# Reshaping a nanobody against integration host factor subunit alpha

The only histidine in this target, integration host factor subunit alpha from Bacillota, sits in a short loop between strands, where the starting nanobody (VHH) meets it. All structures and outcomes here reflect a computer model's view of the interface, and none comes from the bench.

Target sequence: MASTNEVVYKKDLVVELAEKENLTKVEAERRIDVVFDMVTEKLEAGKDVKLANFFNFFNRKRGEKKAKNPQTGEDMIIHATKTVVAKMTKPLKDRIQGKK

Starting nanobody: QVQLQESGGGLVAAGGSLRLSCAASGNTDSINQDGWYRQAPGKERELVASISTDGNTYYADSVKGRFTISRDNAKNTVYLAMASLKPEDTAVYYCAAVTLKYDSDTYEPTVDKIYWGQGTQVTVSS

Numbering runs sequentially along each chain, with no antibody scheme. Initially, the binder's CDR2 and Gln33 of CDR1 surround target His79. CDR3 covers the target's hydrophobic Met76 and Ile78 and reaches its basic Arg62 and Lys65, while the framework meets target Glu74. Every substitution is in the binder, and each variant is built on and compared with the incumbent, the best design so far.

## Variant 1

Isoleucine in place of Ser52, tryptophan in place of Asn56 and valine in place of Tyr58 render the binder less potent in the prediction. Originally, the first two lie against target His79 and the tyrosine against target Ile77. The variant has no reliable pose, so crowding of the histidine is only a guess.

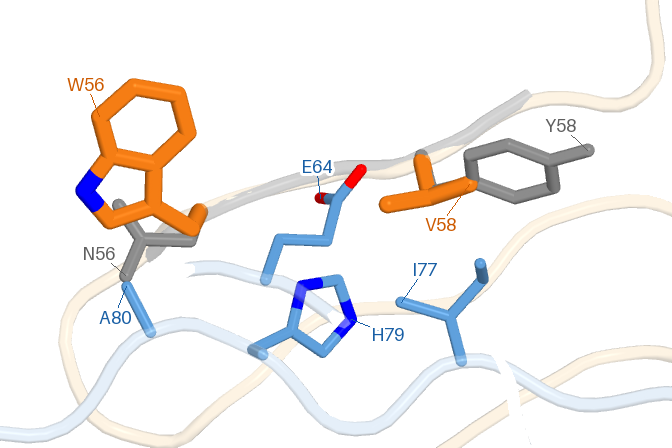
Valine at 58 and tryptophan at 56, laid onto the earlier pose near Ile77 and His79, with old side chains gray, new ones orange and target residues blue. Only one of the repeated predictions is pictured each time, with dashes for its possible hydrogen bonds; the text follows the consensus of the predictions, so the two can differ.

## Variant 2

With glutamine in place of Ser52, methionine in place of Tyr58 and leucine in place of Ile114, the nanobody is predicted to associate less readily. CDR3's Ile114 rests on target Asn69 and Met76. Leucine keeps its size but moves the branch, and without a dependable pose its effect cannot be separated from the CDR2 changes.

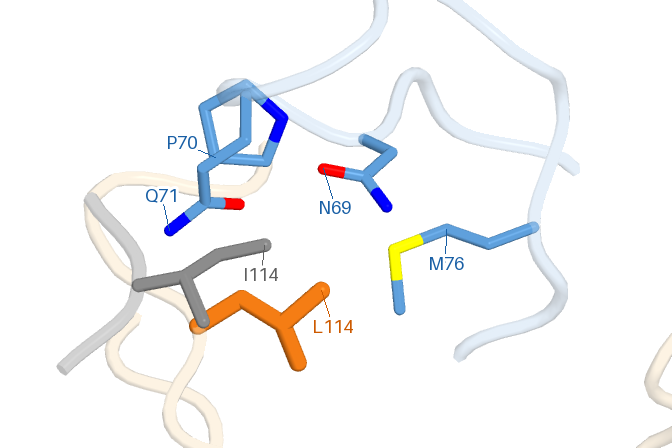
Leucine at 114 beside target Asn69 and Met76.

## Variant 3

Provided glutamine stands in place of Ser52, histidine in place of Tyr58 and aspartate in place of Glu108, the modelled hold loosens. CDR3's Glu108 forms salt bridges with target Arg62 and Lys65, and aspartate offers the same charge with less reach. The pose is again uncertain, with a larger residue at 52 a recurring suspect.

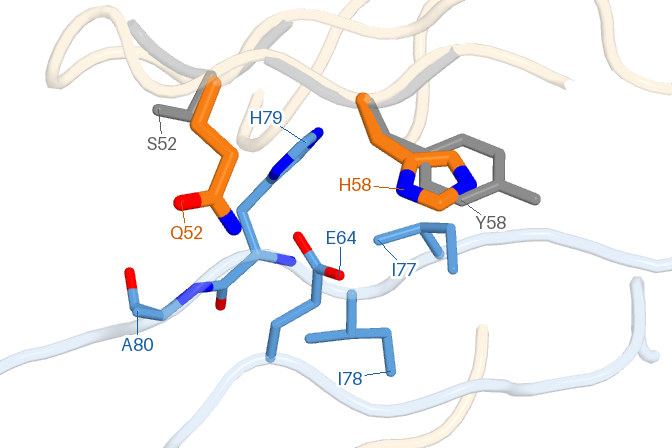
Histidine at 58 and glutamine at 52, laid onto the earlier pose near target Ile77 and His79.

## Variant 4

There is reason to expect that lysine in place of Leu100, proline in place of Thr106 and histidine in place of Tyr107 make binding much weaker. These CDR3 residues originally touch target Ile78, Arg62 and Val85, respectively. No convincing pose emerges, but lysine would put charge against a hydrophobic side chain, and proline could distort the backbone that hydrogen-bonds to Arg62.

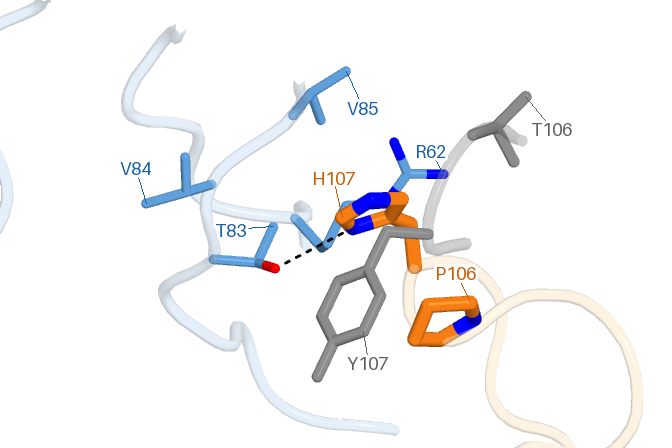
Histidine at 107 and proline at 106 near target Arg62 and Val85.

## Variant 5

Leucine in place of Tyr58, glycine in place of Tyr107 and valine in place of Ile114: a far better predicted binder, and the new incumbent. Leu58 keeps target Ile77 and adds Glu64 and His79, while Val114 retains target Asn69 and Met76. Gly107 only grazes the surface, giving up the tyrosine's packing on target Val85.

Elsewhere, binder Tyr102 settles onto target Thr81 and Thr83, and binder Pro109 reaches Thr81, though some packing on target Met76 and His79 goes. Glycine's small size and flexibility may let CDR3 reseat itself, but no substitution is tested alone.

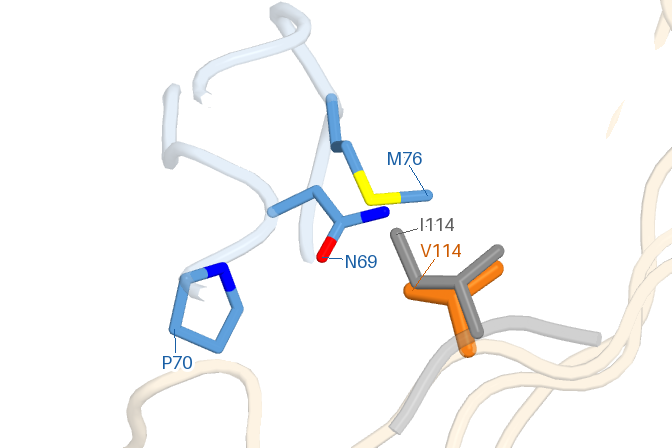
Valine at 114 with target Asn69, Pro70 and Met76.

## Variant 6

Histidine in place of Tyr102, aspartate in place of Gly107 and isoleucine in place of Pro109 render the binder far less potent, as modelled. The incumbent's Pro109 nestles among target Arg62, Lys65, Ile78 and Thr81, with a backbone hydrogen bond to Lys65. The variant cannot be placed with confidence, perhaps because it loses both proline's rigidity and tyrosine's broad face.

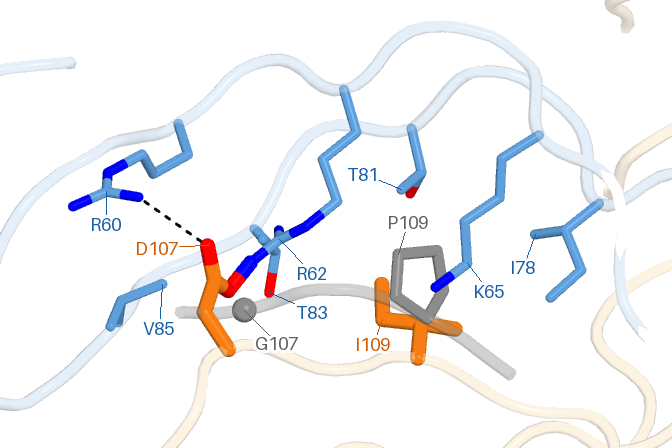
Isoleucine at 109 and aspartate at 107 near target Arg62, Lys65 and Ile78.

## Variant 7

Carrying isoleucine in place of Asp54, aspartate in place of Tyr102 and methionine in place of Val114, the nanobody is expected to associate far less readily. CDR2's Asp54 has no steady partner to lose. The pose is unresolved, but aspartate probably cannot cover target Thr81 and Thr83 as a ring does, and methionine may fit poorly where valine sat.

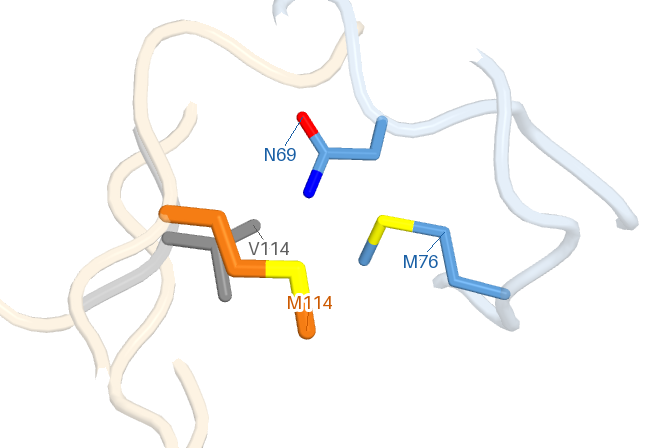
Methionine at 114 next to target Asn69 and Met76.

## Variant 8

With leucine in place of Ser50, arginine in place of Tyr102 and proline in place of Asp105, the predicted hold loosens sharply. Leucine lacks the hydroxyl with which CDR2's Ser50 hydrogen-bonds to target His79. Proline may disturb the backbone at 105, which bonded to target Lys87 at the start. Both ideas are inferences, since no trustworthy pose results.

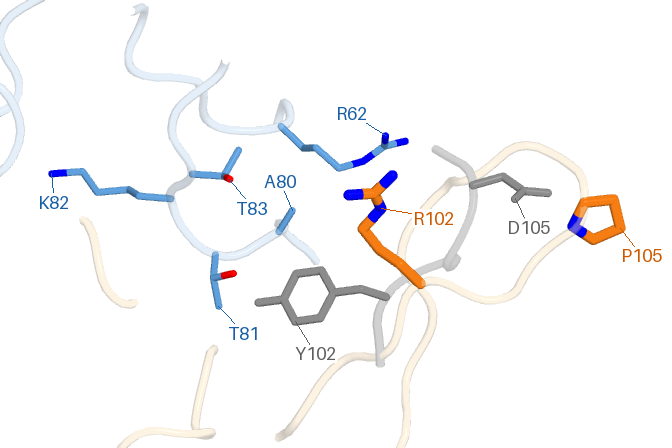
Arginine at 102 and proline at 105, with target Arg62, Thr81 and Thr83.

## Variant 9

Tyrosine in place of Glu108, tryptophan in place of Pro109 and isoleucine in place of Asp112 can be expected to make binding much weaker. CDR3's Asp112 only brushes target Pro70, so the others are likelier causes: one removes the charge facing target Arg62 and Lys65, and the other puts a bulky ring in proline's niche. The model finds no clear pose.

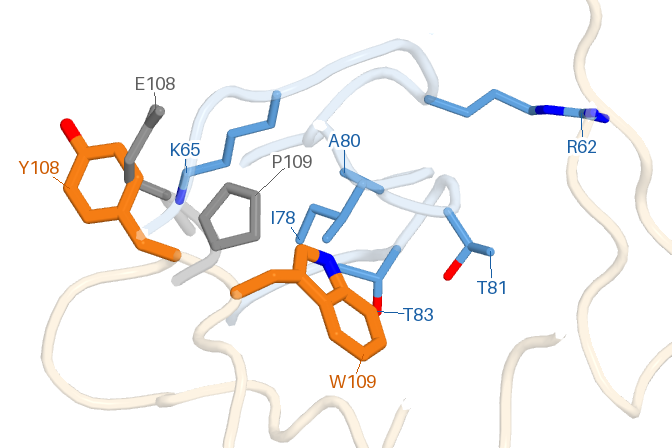
Tryptophan at 109 and tyrosine at 108 near target Arg62, Lys65 and Ile78.

## Variant 10

Serine in place of Gly107, tyrosine in place of Pro109 and isoleucine in place of Val111: a far worse predicted binder. Ile111 keeps valine's contacts with target Pro70, Met76 and Ile78 and adds Ala67 and Asn69, while Ser107 skims target Arg62. Tyr109 preserves the backbone bond to target Lys65 but none of proline's packing. Binder Tyr102 also leaves the target's threonines, and binder Thr106 loses its bond to Arg62, suggesting that the loop shifts.

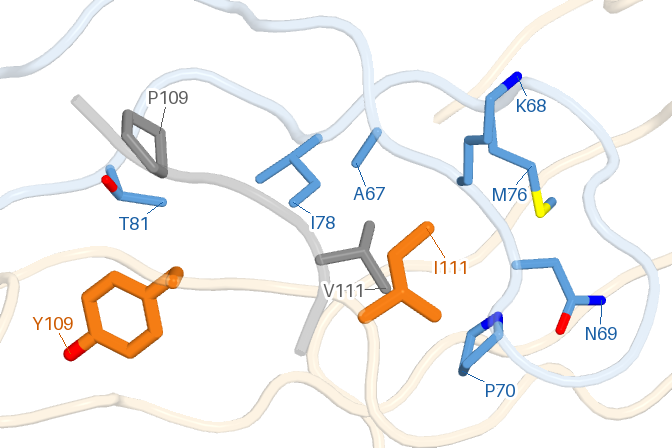
Isoleucine at 111 and tyrosine at 109, with target Pro70, Met76 and Ile78.

## Variant 11

Glutamine in place of Ile51, glutamate in place of Asp54 and aspartate in place of Glu108 render the binder more potent in the model, and this becomes the incumbent. Glu54, one carbon longer than the unengaged aspartate, packs against target Thr81 and hydrogen-bonds to it and to the backbone of target Lys82. Binder Asn56 regains target His79 and bonds to the Ala80 backbone, although binder Leu58 loses Glu64 and His79.

Gln51, like isoleucine, hardly touches the target, and Asp108 keeps the bridge to target Arg62 while dropping Lys65. Glutamate's reach is thus the likeliest explanation, though it is not isolated.

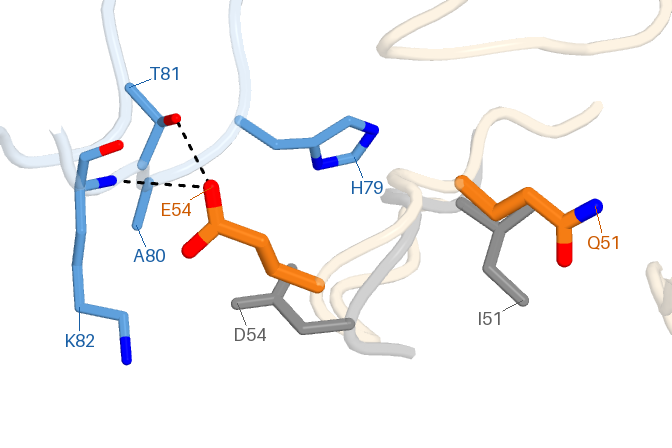
Glutamate at 54 and glutamine at 51 near target His79, Thr81 and Lys82.

## Variant 12

Given valine in place of Leu58, leucine in place of Ser104 and serine in place of Thr110, the nanobody is computed to associate less readily. Val58 still meets target Ile77 and adds His79, while CDR3 positions 104 and 110 stay marginal. Binder Gln33 stops packing on target Ile78, but the contacts otherwise do little to explain the decline.

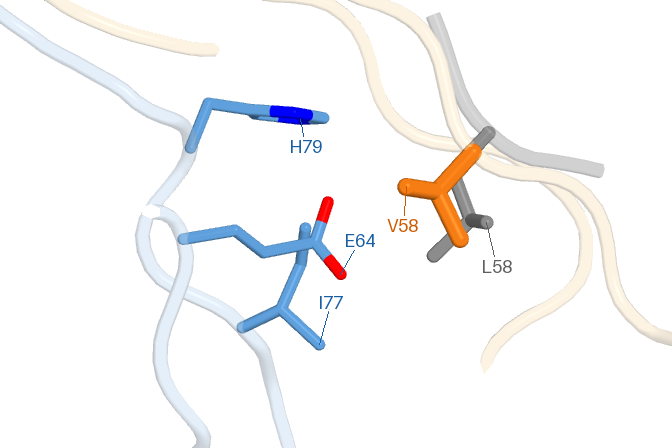
Valine at 58 with target Glu64, Ile77 and His79.

## Variant 13

Provided lysine stands in place of Val98, aspartate in place of Pro109 and isoleucine in place of Val114, the modelled hold loosens greatly. In the incumbent, both valines rest on target Met76 and the proline on target Ile78. No firm pose is available, but charges at 98 and 109 plausibly clash with this hydrophobic surface.

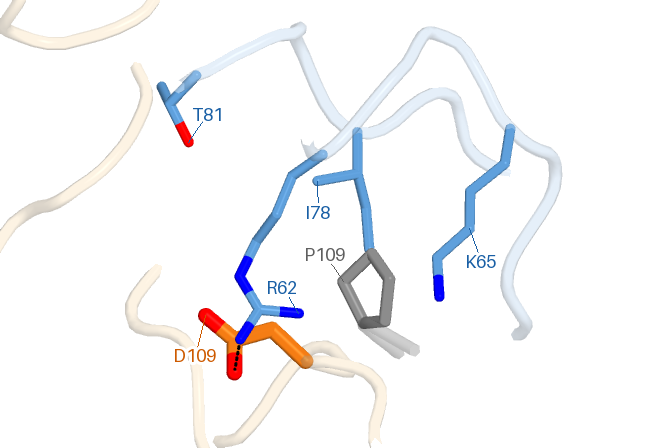
Aspartate at 109 among target Arg62, Lys65, Ile78 and Thr81.

## Variant 14

There is reason to expect that tryptophan in place of Asp105, glutamine in place of Thr106 and glutamate in place of Gly107 make binding far weaker. Trp105 stays peripheral, Gln106 keeps the backbone bond to target Arg62, and Glu107 gains a salt bridge and backbone bond to that arginine. However, binder Tyr102 loses its packing and hydrogen bond with target Thr81, and binder Pro109 its packing on Lys65. The extra charge pairing apparently cannot make up for these losses.

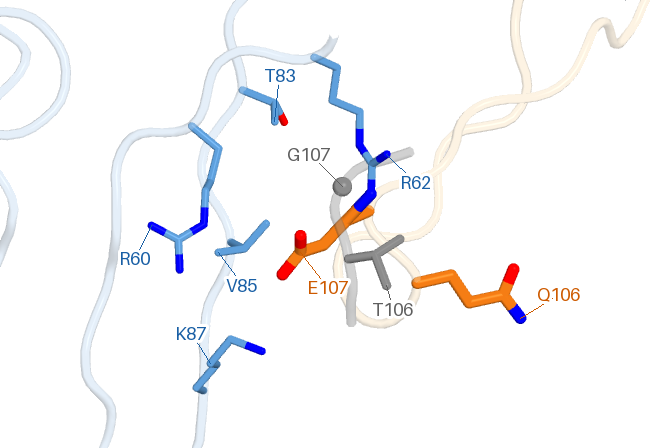
Glutamate at 107 and glutamine at 106 near target Arg60, Arg62 and Val85.

## Variant 15

Valine in place of Thr57, asparagine in place of Leu58 and isoleucine in place of Ser104: a worse predicted binder. Positions 57 and 104 remain at the fringe. Polar Asn58 only brushes target Ile77, where leucine packed, and binder Asp108 switches from target Arg62 to Lys65. Either change could outweigh the framework's renewed packing on target Glu74.

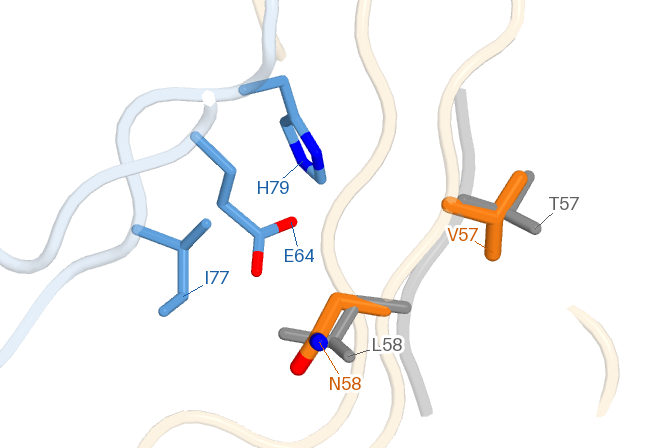
Asparagine at 58 and valine at 57 beside target Ile77 and His79.

## Variant 16

Tyrosine in place of Ser52, aspartate in place of Asn56 and tryptophan in place of Leu58 render the binder far less potent in the prediction. The incumbent's residues line target Ile77 and His79, with Asn56 bonding to the Ala80 backbone. The pose is too uncertain to read, but large rings may crowd this loop, and aspartate lacks asparagine's side-chain hydrogen-bond donor.

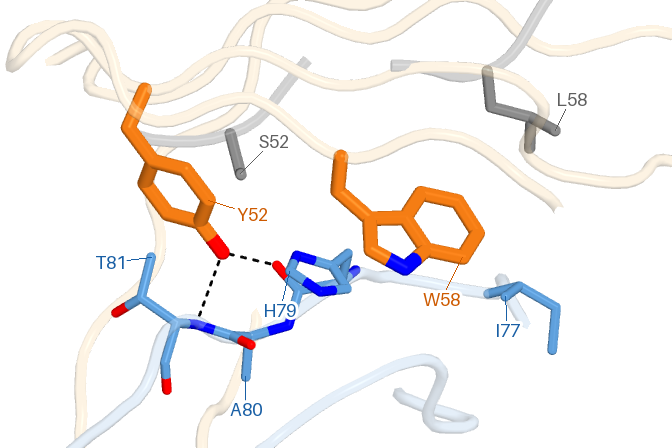
Tyrosine at 52 and tryptophan at 58 near target Ile77 and His79.

## What the target wants

The best design is variant 11, which carries Leu58, Gly107 and Val114 from variant 5 and adds Gln51, Glu54 and Asp108. It is predicted to bind far better than the start, with moderate confidence in its interface.

Final sequence: QVQLQESGGGLVAAGGSLRLSCAASGNTDSINQDGWYRQAPGKERELVASQSTEGNTLYADSVKGRFTISRDNAKNTVYLAMASLKPEDTAVYYCAAVTLKYDSDTGDPTVDKVYWGQGTQVTVSS

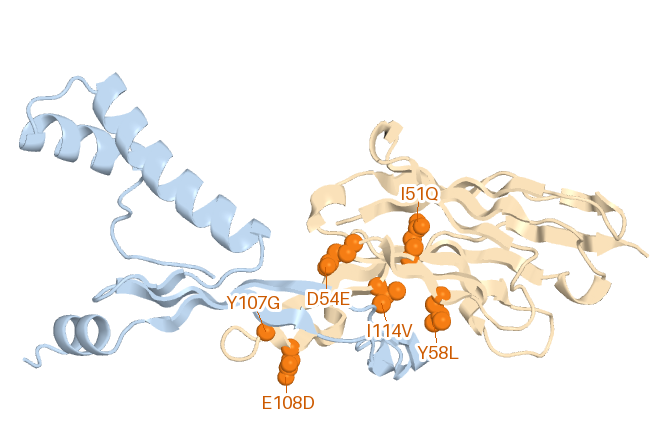
The final complex, with the target pale blue, the binder pale orange and side chains changed from the start as orange spheres.

Around target His79, the predictions favor compact polar binder residues, Ser50, Ser52 and Asn56, with Gln33 bonding to the target backbone. They favor leucine at 58 against target Ile77, and glutamate at 54 and tyrosine at 102 against target Thr81. The target's Met76 and Ile78 suit the binder's aliphatic Val98, Leu100, Val111 and Val114. An acid at 108 pairs with target Arg62, flanked by Gly107 and Pro109, and framework Arg45 pairs with target Glu74.

The predictions discourage enlarging Ser52, putting charge on the hydrophobic patch, and replacing Tyr102, Gly107 or Pro109, even where new contacts appear. Since substitutions always came in groups, these preferences remain inferences.